A binder to this site on a flavodoxin-like domain-containing protein from a Bacillota bacterium faces a mixed chemical problem. A strand and an adjoining loop offer greasy side chains and backbone polar groups, while the flanking helices carry charges of both signs. The binder, here a nanobody, must cover the nonpolar surface without leaving polar groups stranded.

Target sequence: MRVLIMHSSEGKTTDLAQALQRSFEKEGSRTDLVSASASGSTPVSSAPYDLVCLVSSFSGLFKPKVPVEIDSILKRCTRLEGKKGAAFVPAKMGSTKALKVLMGLMEKQGVIVDYFSTLGSEADTQTAAKRLARSAR

Starting nanobody sequence: QVKLEESGGGLVQAGGSLRLSCAASGRTFSDYRMGWFRQTPGKERELVAAISFVTDYAHYADSVKGRFTISRDNAKSTVYLQMNSLKPEDTAVYYCAAMDMGSDYDYWGPGTQVTVSS

The two are predicted to dock like this:
């Protein structure tokens, strides 16, 4: 399975995205990791990938917001219509609502989000990667 | 936890329509991703349609695209499957299912039979 992992640039979120990448590769997937940093934003094609993952930080408790860079990279990413996707945010208060916000942004681009979870640790990334690798078979 | 119960199945002639309903009871219906599955004897269950819990975005199996429509009414805690232009190949037991965060579809209704005669 080929997996694209796009992530917001906050340090803890970057660490979680890297852990998710390692966990997918441990399951036999090939991965590319892309930071959503706005500077010099090269278009990203999802066409070569079987799965697109978003790992995003968020702010706010009751009306959480994801960084604008996540919306921006999703709009620059091509061939997303009908692509299988997964959504992740760090495990903390507000995570459930933040996941819903992130999934909504992905779905606006036509992504089929079939997995969503919080990530509190590397163990959570291992659980997600195992489930997603099993589903792709 | 959520409990699911399907209704609206039955016998219909080819080209006809049926509307399935799935009543959900329990906490926070809006926090579950909902789907419809179907199964014929001797085959594995297959996903027919799934709907986001936040947006009305929906996903369909290729075999039903353009004919079936999934929808939800959060105020009534109900998910619907409108099935149009039914074919004998659509004959199956239809199951409503719910998925919580970080898990598979772990909650299932007992199923409702749909039979499409030629």
């Amino acid at each position: 399975m080929r997996v694209l992992i796009m992530h917001s640039s906050e340090g803890k979120t970057t660490d979680l995205a890297q852990a998710l990448q390692r966990s997918f590769e441990k399951e036999g997937s090939r991965t590319d990791l892309v930071s959503a940093s706005a500077s010099g934003s090269t278009p990203v094609s999802s066409a070569p990938y079987d799965l697109v993952c978003l790992v995003s930080s968020f702010s706010g408790l009751f009306k959480p917001k994801v960084p604008v860079e996540i919306d921006s990279i999703l709009k620059r990413c091509t061939r997303l219509e009908g692509k299988k996707g997964a959504a992740f945010v760090p495990a903390k208060m507000g995570s459930t609502k933040a996941l819903k916000v992130l999934m909504g942004l992905m779905e606006k681009q036509g992504v089929i989000v079939d997995y969503f979870s919080t990530l509190g640790s590397e163990a959570d990334t291992q659980t997600a990667a195992k489930r997603l690798a099993r589903s792709a078979r | 936890q959520v409990k699911l119960e399907e209704s609206g199945g039955g016998l219909v002639q080819a080209g006809g329509s049926l509307r399935l309903s799935c009543a959900a009871s329990g906490r926070t219906f809006s926090d579950y991703r909902m789907g419809w599955f179907r199964q014929t004897p001797g085959k594995e269950r297959e996903l027919v349609a799934a709907i986001s819990f936040v947006t009305d975005y929906a996903h369909y199996a290729d075999s039903v695209k353009g004919r079936f429509t999934i929808s939800r009414d959060n105020a009534k805690s109900t998910v619907y499957l409108q099935m149009n232009s039914l074919k004998p190949e659509d004959t199956a037991v239809y199951y409503c299912a719910a998925m919580d965060m970080g898990s598979d579809y772990d909650y299932w209704g007992p199923g409702t039979q749909v039979t499409v005669s030629s």

Residues are numbered sequentially along each chain, not by an antibody scheme. All structures and binding changes described here are computational predictions rather than observations.

## Position 30

Changing S to D at position 30, in CDR1, leaves predicted binding essentially unchanged. Either side chain only grazes target K100, so the added negative charge finds no firm partner. The starting sequence remains the working design.

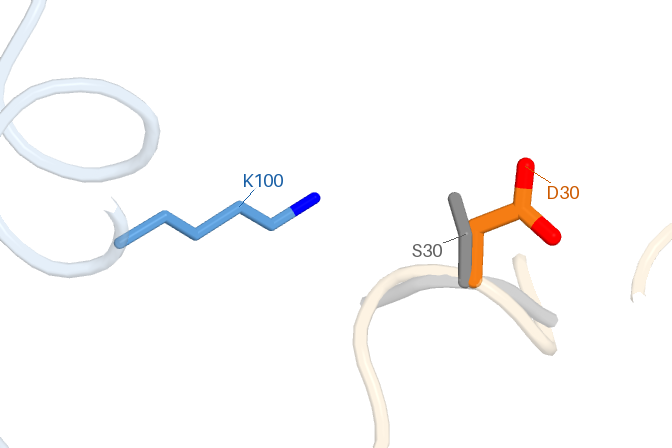
S to D at position 30 beside target K100, with the old side chain gray, the new one orange and target residues blue. Here and below, any dashes link polar atoms that lie close in one sampled model; the discussion ignores those that don't recur across predictions.

## Positions 33 and 54

The mutant combining R to E at position 33 (CDR1) with V to T at position 54 (CDR2) ranks lower and is set aside. In the working design, R33 hydrogen-bonds to the backbone of target V113 and lies against F116, while V54 rests on target K100. The mutant cannot be placed reliably, so its contacts are unknown, and neither mutation can be blamed individually.

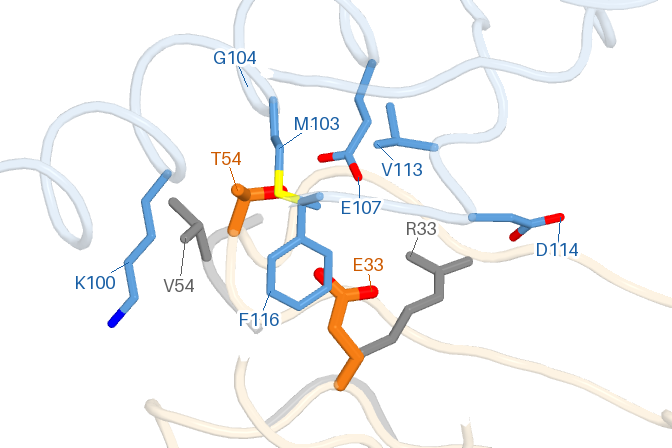
R to E at position 33 and V to T at position 54, overlaid on the earlier pose near target K100, V113 and F116.

## Positions 53 and 100

F to L at position 53 (CDR2), together with D to E at position 100 (CDR3), is favored by the calculation. Leucine meets the same target residues as phenylalanine, K100, M103 and F116, so an aromatic ring appears unnecessary. Either acid at binder position 100 merely brushes target F116. These contacts do not explain the gain, and both mutations enter the working design.

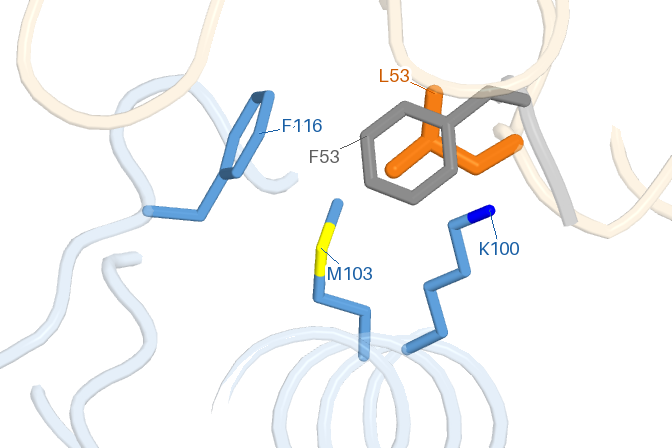
F to L at position 53, with target K100, M103 and F116.

## Position 53

With L to P at position 53, predicted binding is improved, and proline is retained. It keeps contact with target M103 and F116 but leaves K100. Binder V54 now also reaches target M103, while binder M99 loses its packing against F116. The compact ring may stiffen CDR2 and let its neighbor settle closer to the helix.

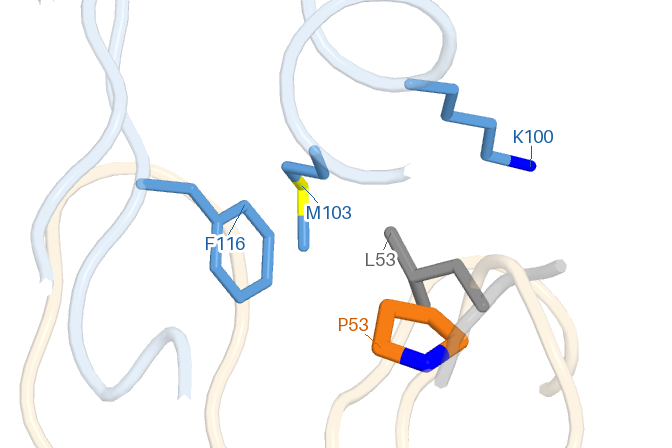
L to P at position 53, with target K100, M103 and F116.

## Position 99

M to A at position 99, in CDR3, scores far below the working design and is dropped. Methionine lies against target D114, whereas alanine makes no lasting contact. Binder R33 also loses its hold on target V113 and F116, which a new backbone hydrogen bond from binder G102 to target R131 does not offset. The longer side chain may help keep R33 in place.

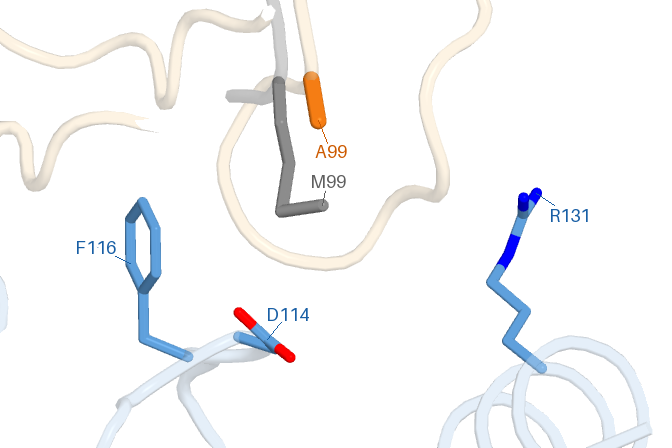
M to A at position 99, with target D114, F116 and R131.

## Position 57

Y to M at position 57, in CDR2, is predicted to be advantageous and joins the working design. Tyrosine covers target E107, G110 and I112 and hydrogen-bonds to the G110 backbone. Methionine gives up that bond but touches all three residues and adds V111. A flexible nonpolar chain probably follows this loop more closely than a flat ring.

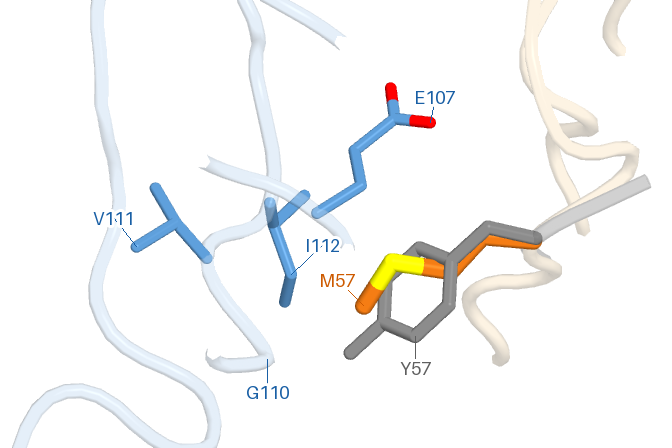
Y to M at position 57, with target E107, G110, V111 and I112.

## Positions 53 and 103

Pairing P to G at position 53 with S to F at position 103 (CDR3) is strongly disfavored by the calculation, and neither is kept. Glycine loses proline's contact with target M103. Phenylalanine leans on target R131, which serine scarcely reaches, but binder D104 stops packing there. Binder R33 and M57 also slip from target F116 and V111, respectively. A looser CDR2, a crowded CDR3 or both could be responsible.

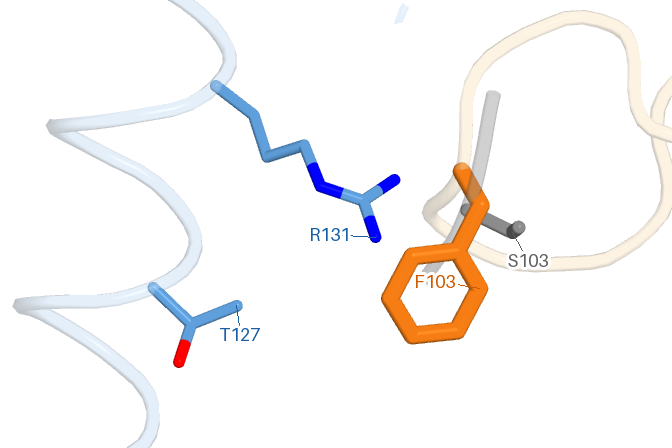
S to F at position 103, with target T127 and R131.

## Position 55

T to F at position 55, in CDR2, sharply reduces predicted binding and is discarded. Threonine sits against target E107 and hydrogen-bonds to it. Phenylalanine has no hydroxyl to offer and lies instead on target G104 and K108, while binder M57 loses target G110 and V111. The bulky ring seems to cost both a polar anchor and the neighboring fit.

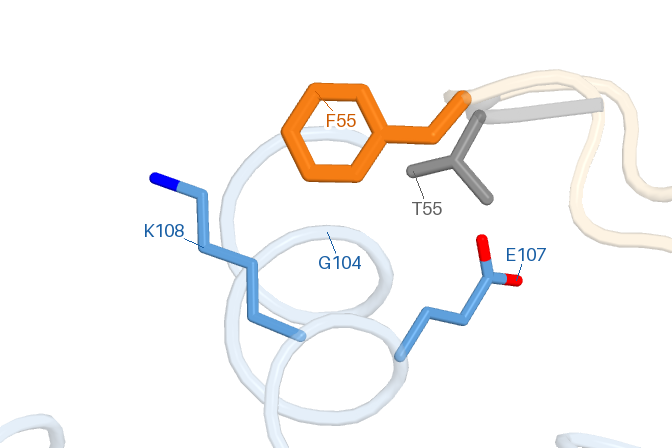
T to F at position 55, with target G104, E107 and K108.

## Positions 52 and 100

The mutant with S to T at position 52 (CDR2) and E to T at position 100 ranks far lower and is not pursued. T52 preserves the hydrogen bond to target E107 and adds packing, while binder position 100 still only skims target F116. Binder R33 shifts its packing from target F116 to D114, and M57 loses target V111. The extra methyl at 52 or the lost charge at 100 may disturb the loops, but the local contacts show no clear cause.

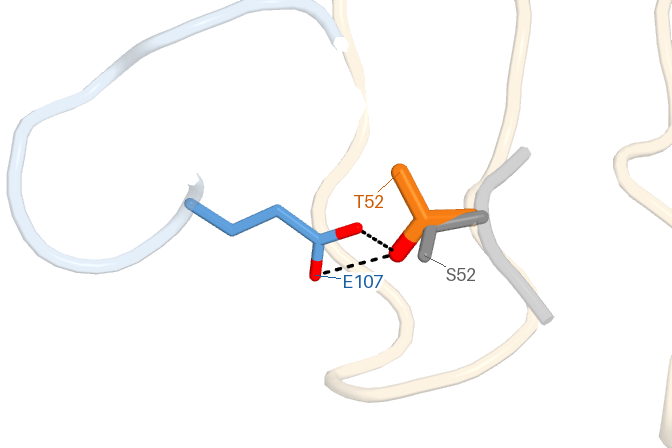
S to T at position 52, with target E107.

## Position 33

On its own, R to E at position 33 is predicted to be severely damaging, so arginine stays. In the working design it hydrogen-bonds to the target V113 backbone, forms a salt bridge with D114 and lies against F116. Glutamate forfeits all three and puts a negative charge beside D114, probably turning attraction into repulsion.

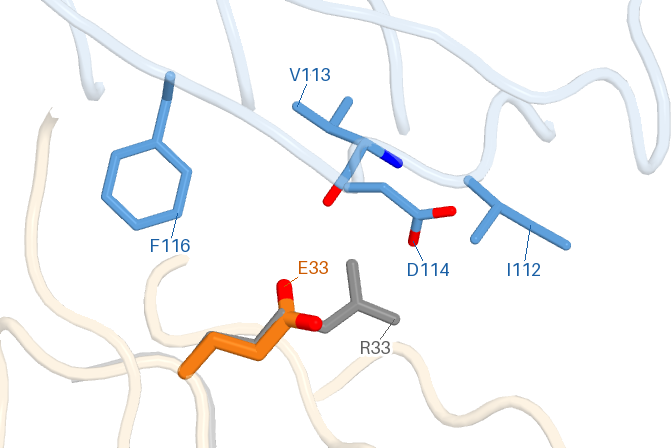
R to E at position 33, with target I112, V113, D114 and F116.

## Positions 52 and 102

S to R at position 52, combined with G to W at position 102 (CDR3), scores far below the working design and is abandoned. S52 hydrogen-bonds to target E107, and G102 uses its backbone to bond with target Y115 and the backbone of F116. No trustworthy binding mode emerges for the mutant. Either large side chain could obstruct these close approaches.

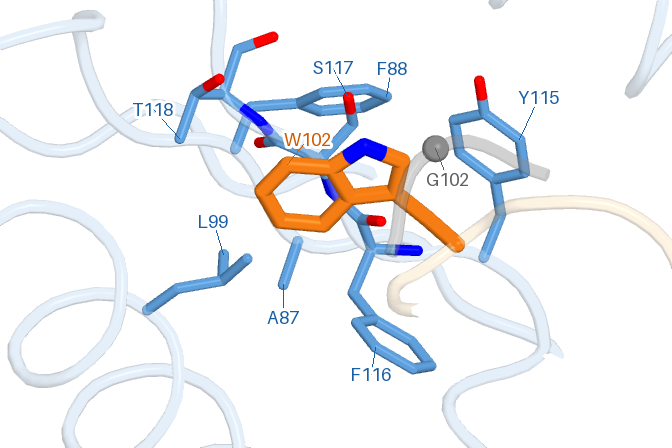
G to W at position 102, overlaid on the earlier pose near target Y115, F116 and S117.

## Positions 99 and 104

M to Q at position 99 with D to Y at position 104, both in CDR3, ranks higher and becomes the working design. Methionine has only glancing contacts at this stage, whereas glutamine hydrogen-bonds to the backbone of target D114. Tyrosine trades aspartate's salt bridges to target R131 and R134 for packing on S135. Exposed salt bridges compete with water and may be worth little, though this mutant cannot divide the credit.

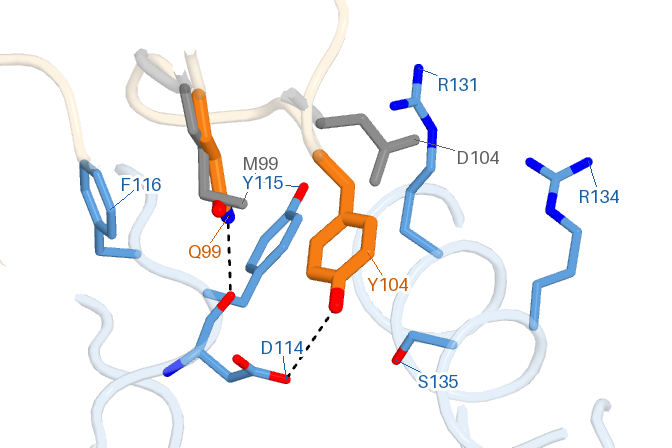
M to Q at position 99 and D to Y at position 104, with target D114, R131, R134 and S135.

## Position 31

D to E at position 31, in CDR1, is predicted to be tolerated, with no clear gain, and aspartate is kept. Its salt bridge to target K100 gives way to faint contacts with T96, K100 and F116, suggesting that this ion pair contributes little.

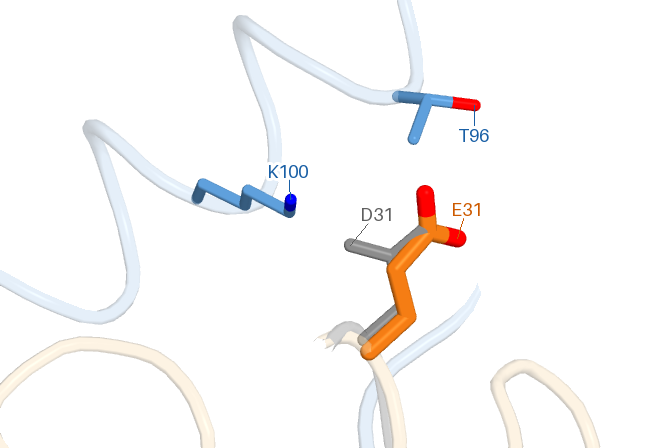
D to E at position 31, with target T96 and K100.

## Positions 104 and 106

Y to R at position 104 with D to E at position 106, both in CDR3, leaves predicted binding about level, and the working design stands. Where tyrosine rests on target S135, arginine hydrogen-bonds to it and to the D114 backbone and lies against Y115, but nears the like charge of target K84. The salt bridges from binder position 106 to target R131 and from binder R33 to target D114 disappear. Gains and losses may cancel.

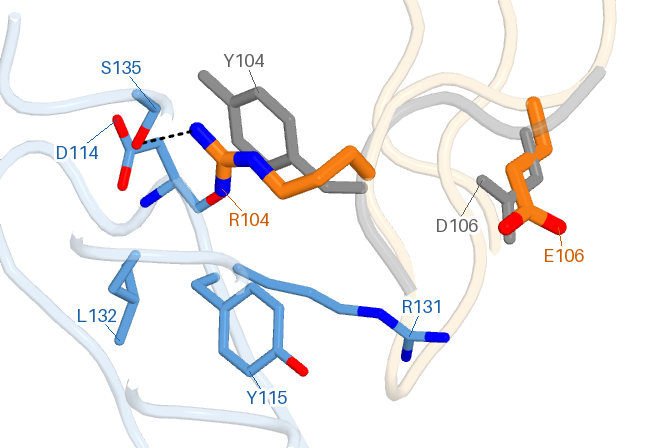
Y to R at position 104 and D to E at position 106, with target D114, Y115, R131 and S135.

## Position 99

Q to L at position 99 is heavily disfavored by the calculation, so glutamine remains. Leucine lies against target D114 and F116 but cannot make glutamine's hydrogen bond. Although binder Y104 gains target Y115, R33 loses target F116, and M57 loses target G110 and V111. Together with the alanine result, this suggests that the position suits a long side chain, unbranched near its base, that leaves R33 well seated.

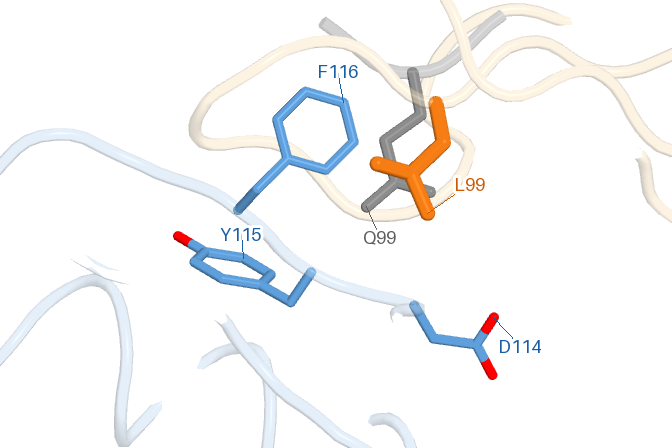
Q to L at position 99, with target D114, Y115 and F116.

## What the site asks of a binder

The best design carries P53, M57, Q99, E100 and Y104 in place of the original residues. It ranks far above the starting nanobody, and its interface is predicted with confidence.

Final nanobody sequence: QVKLEESGGGLVQAGGSLRLSCAASGRTFSDYRMGWFRQTPGKERELVAAISPVTDMAHYADSVKGRFTISRDNAKSTVYLQMNSLKPEDTAVYYCAAQEMGSYYDYWGPGTQVTVSS

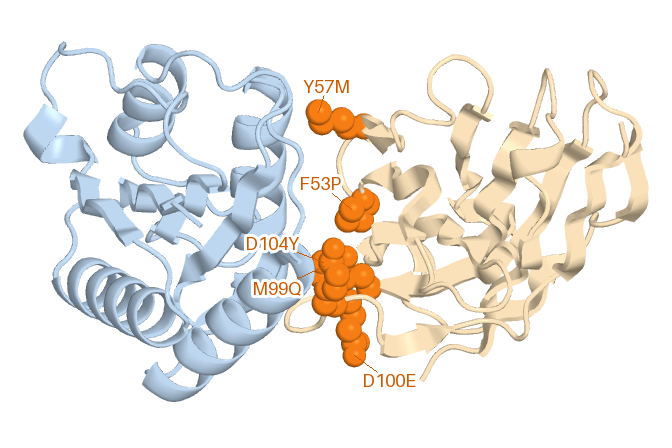
The final complex, with the target pale blue, the binder pale orange and side chains differing from the start as orange spheres.

Along the target stretch from V113 to F116, the predictions favor arginine at binder position 33 and a long hydrogen-bonding side chain at 99. Binder G102 pairs with the target backbone and M101 covers target L99 and F116 to T118, although neither is tested alone. In CDR2, the predictions favor compact proline at 53 against target M103, small hydroxyl side chains at 52 and 55 for target E107, and flexible methionine at 57 over target G110 to I112.

Binder positions 30, 31, 104 and 106 appear more forgiving, and their charge pairings less important. The changes to avoid are an acid at 33, a bulky ring at 55, and alanine or leucine at 99. Glycine at 53, threonine at 54 or 100, and enlargement at 52, 102 or 103 also warrant caution, though each is disfavored only as part of a pair.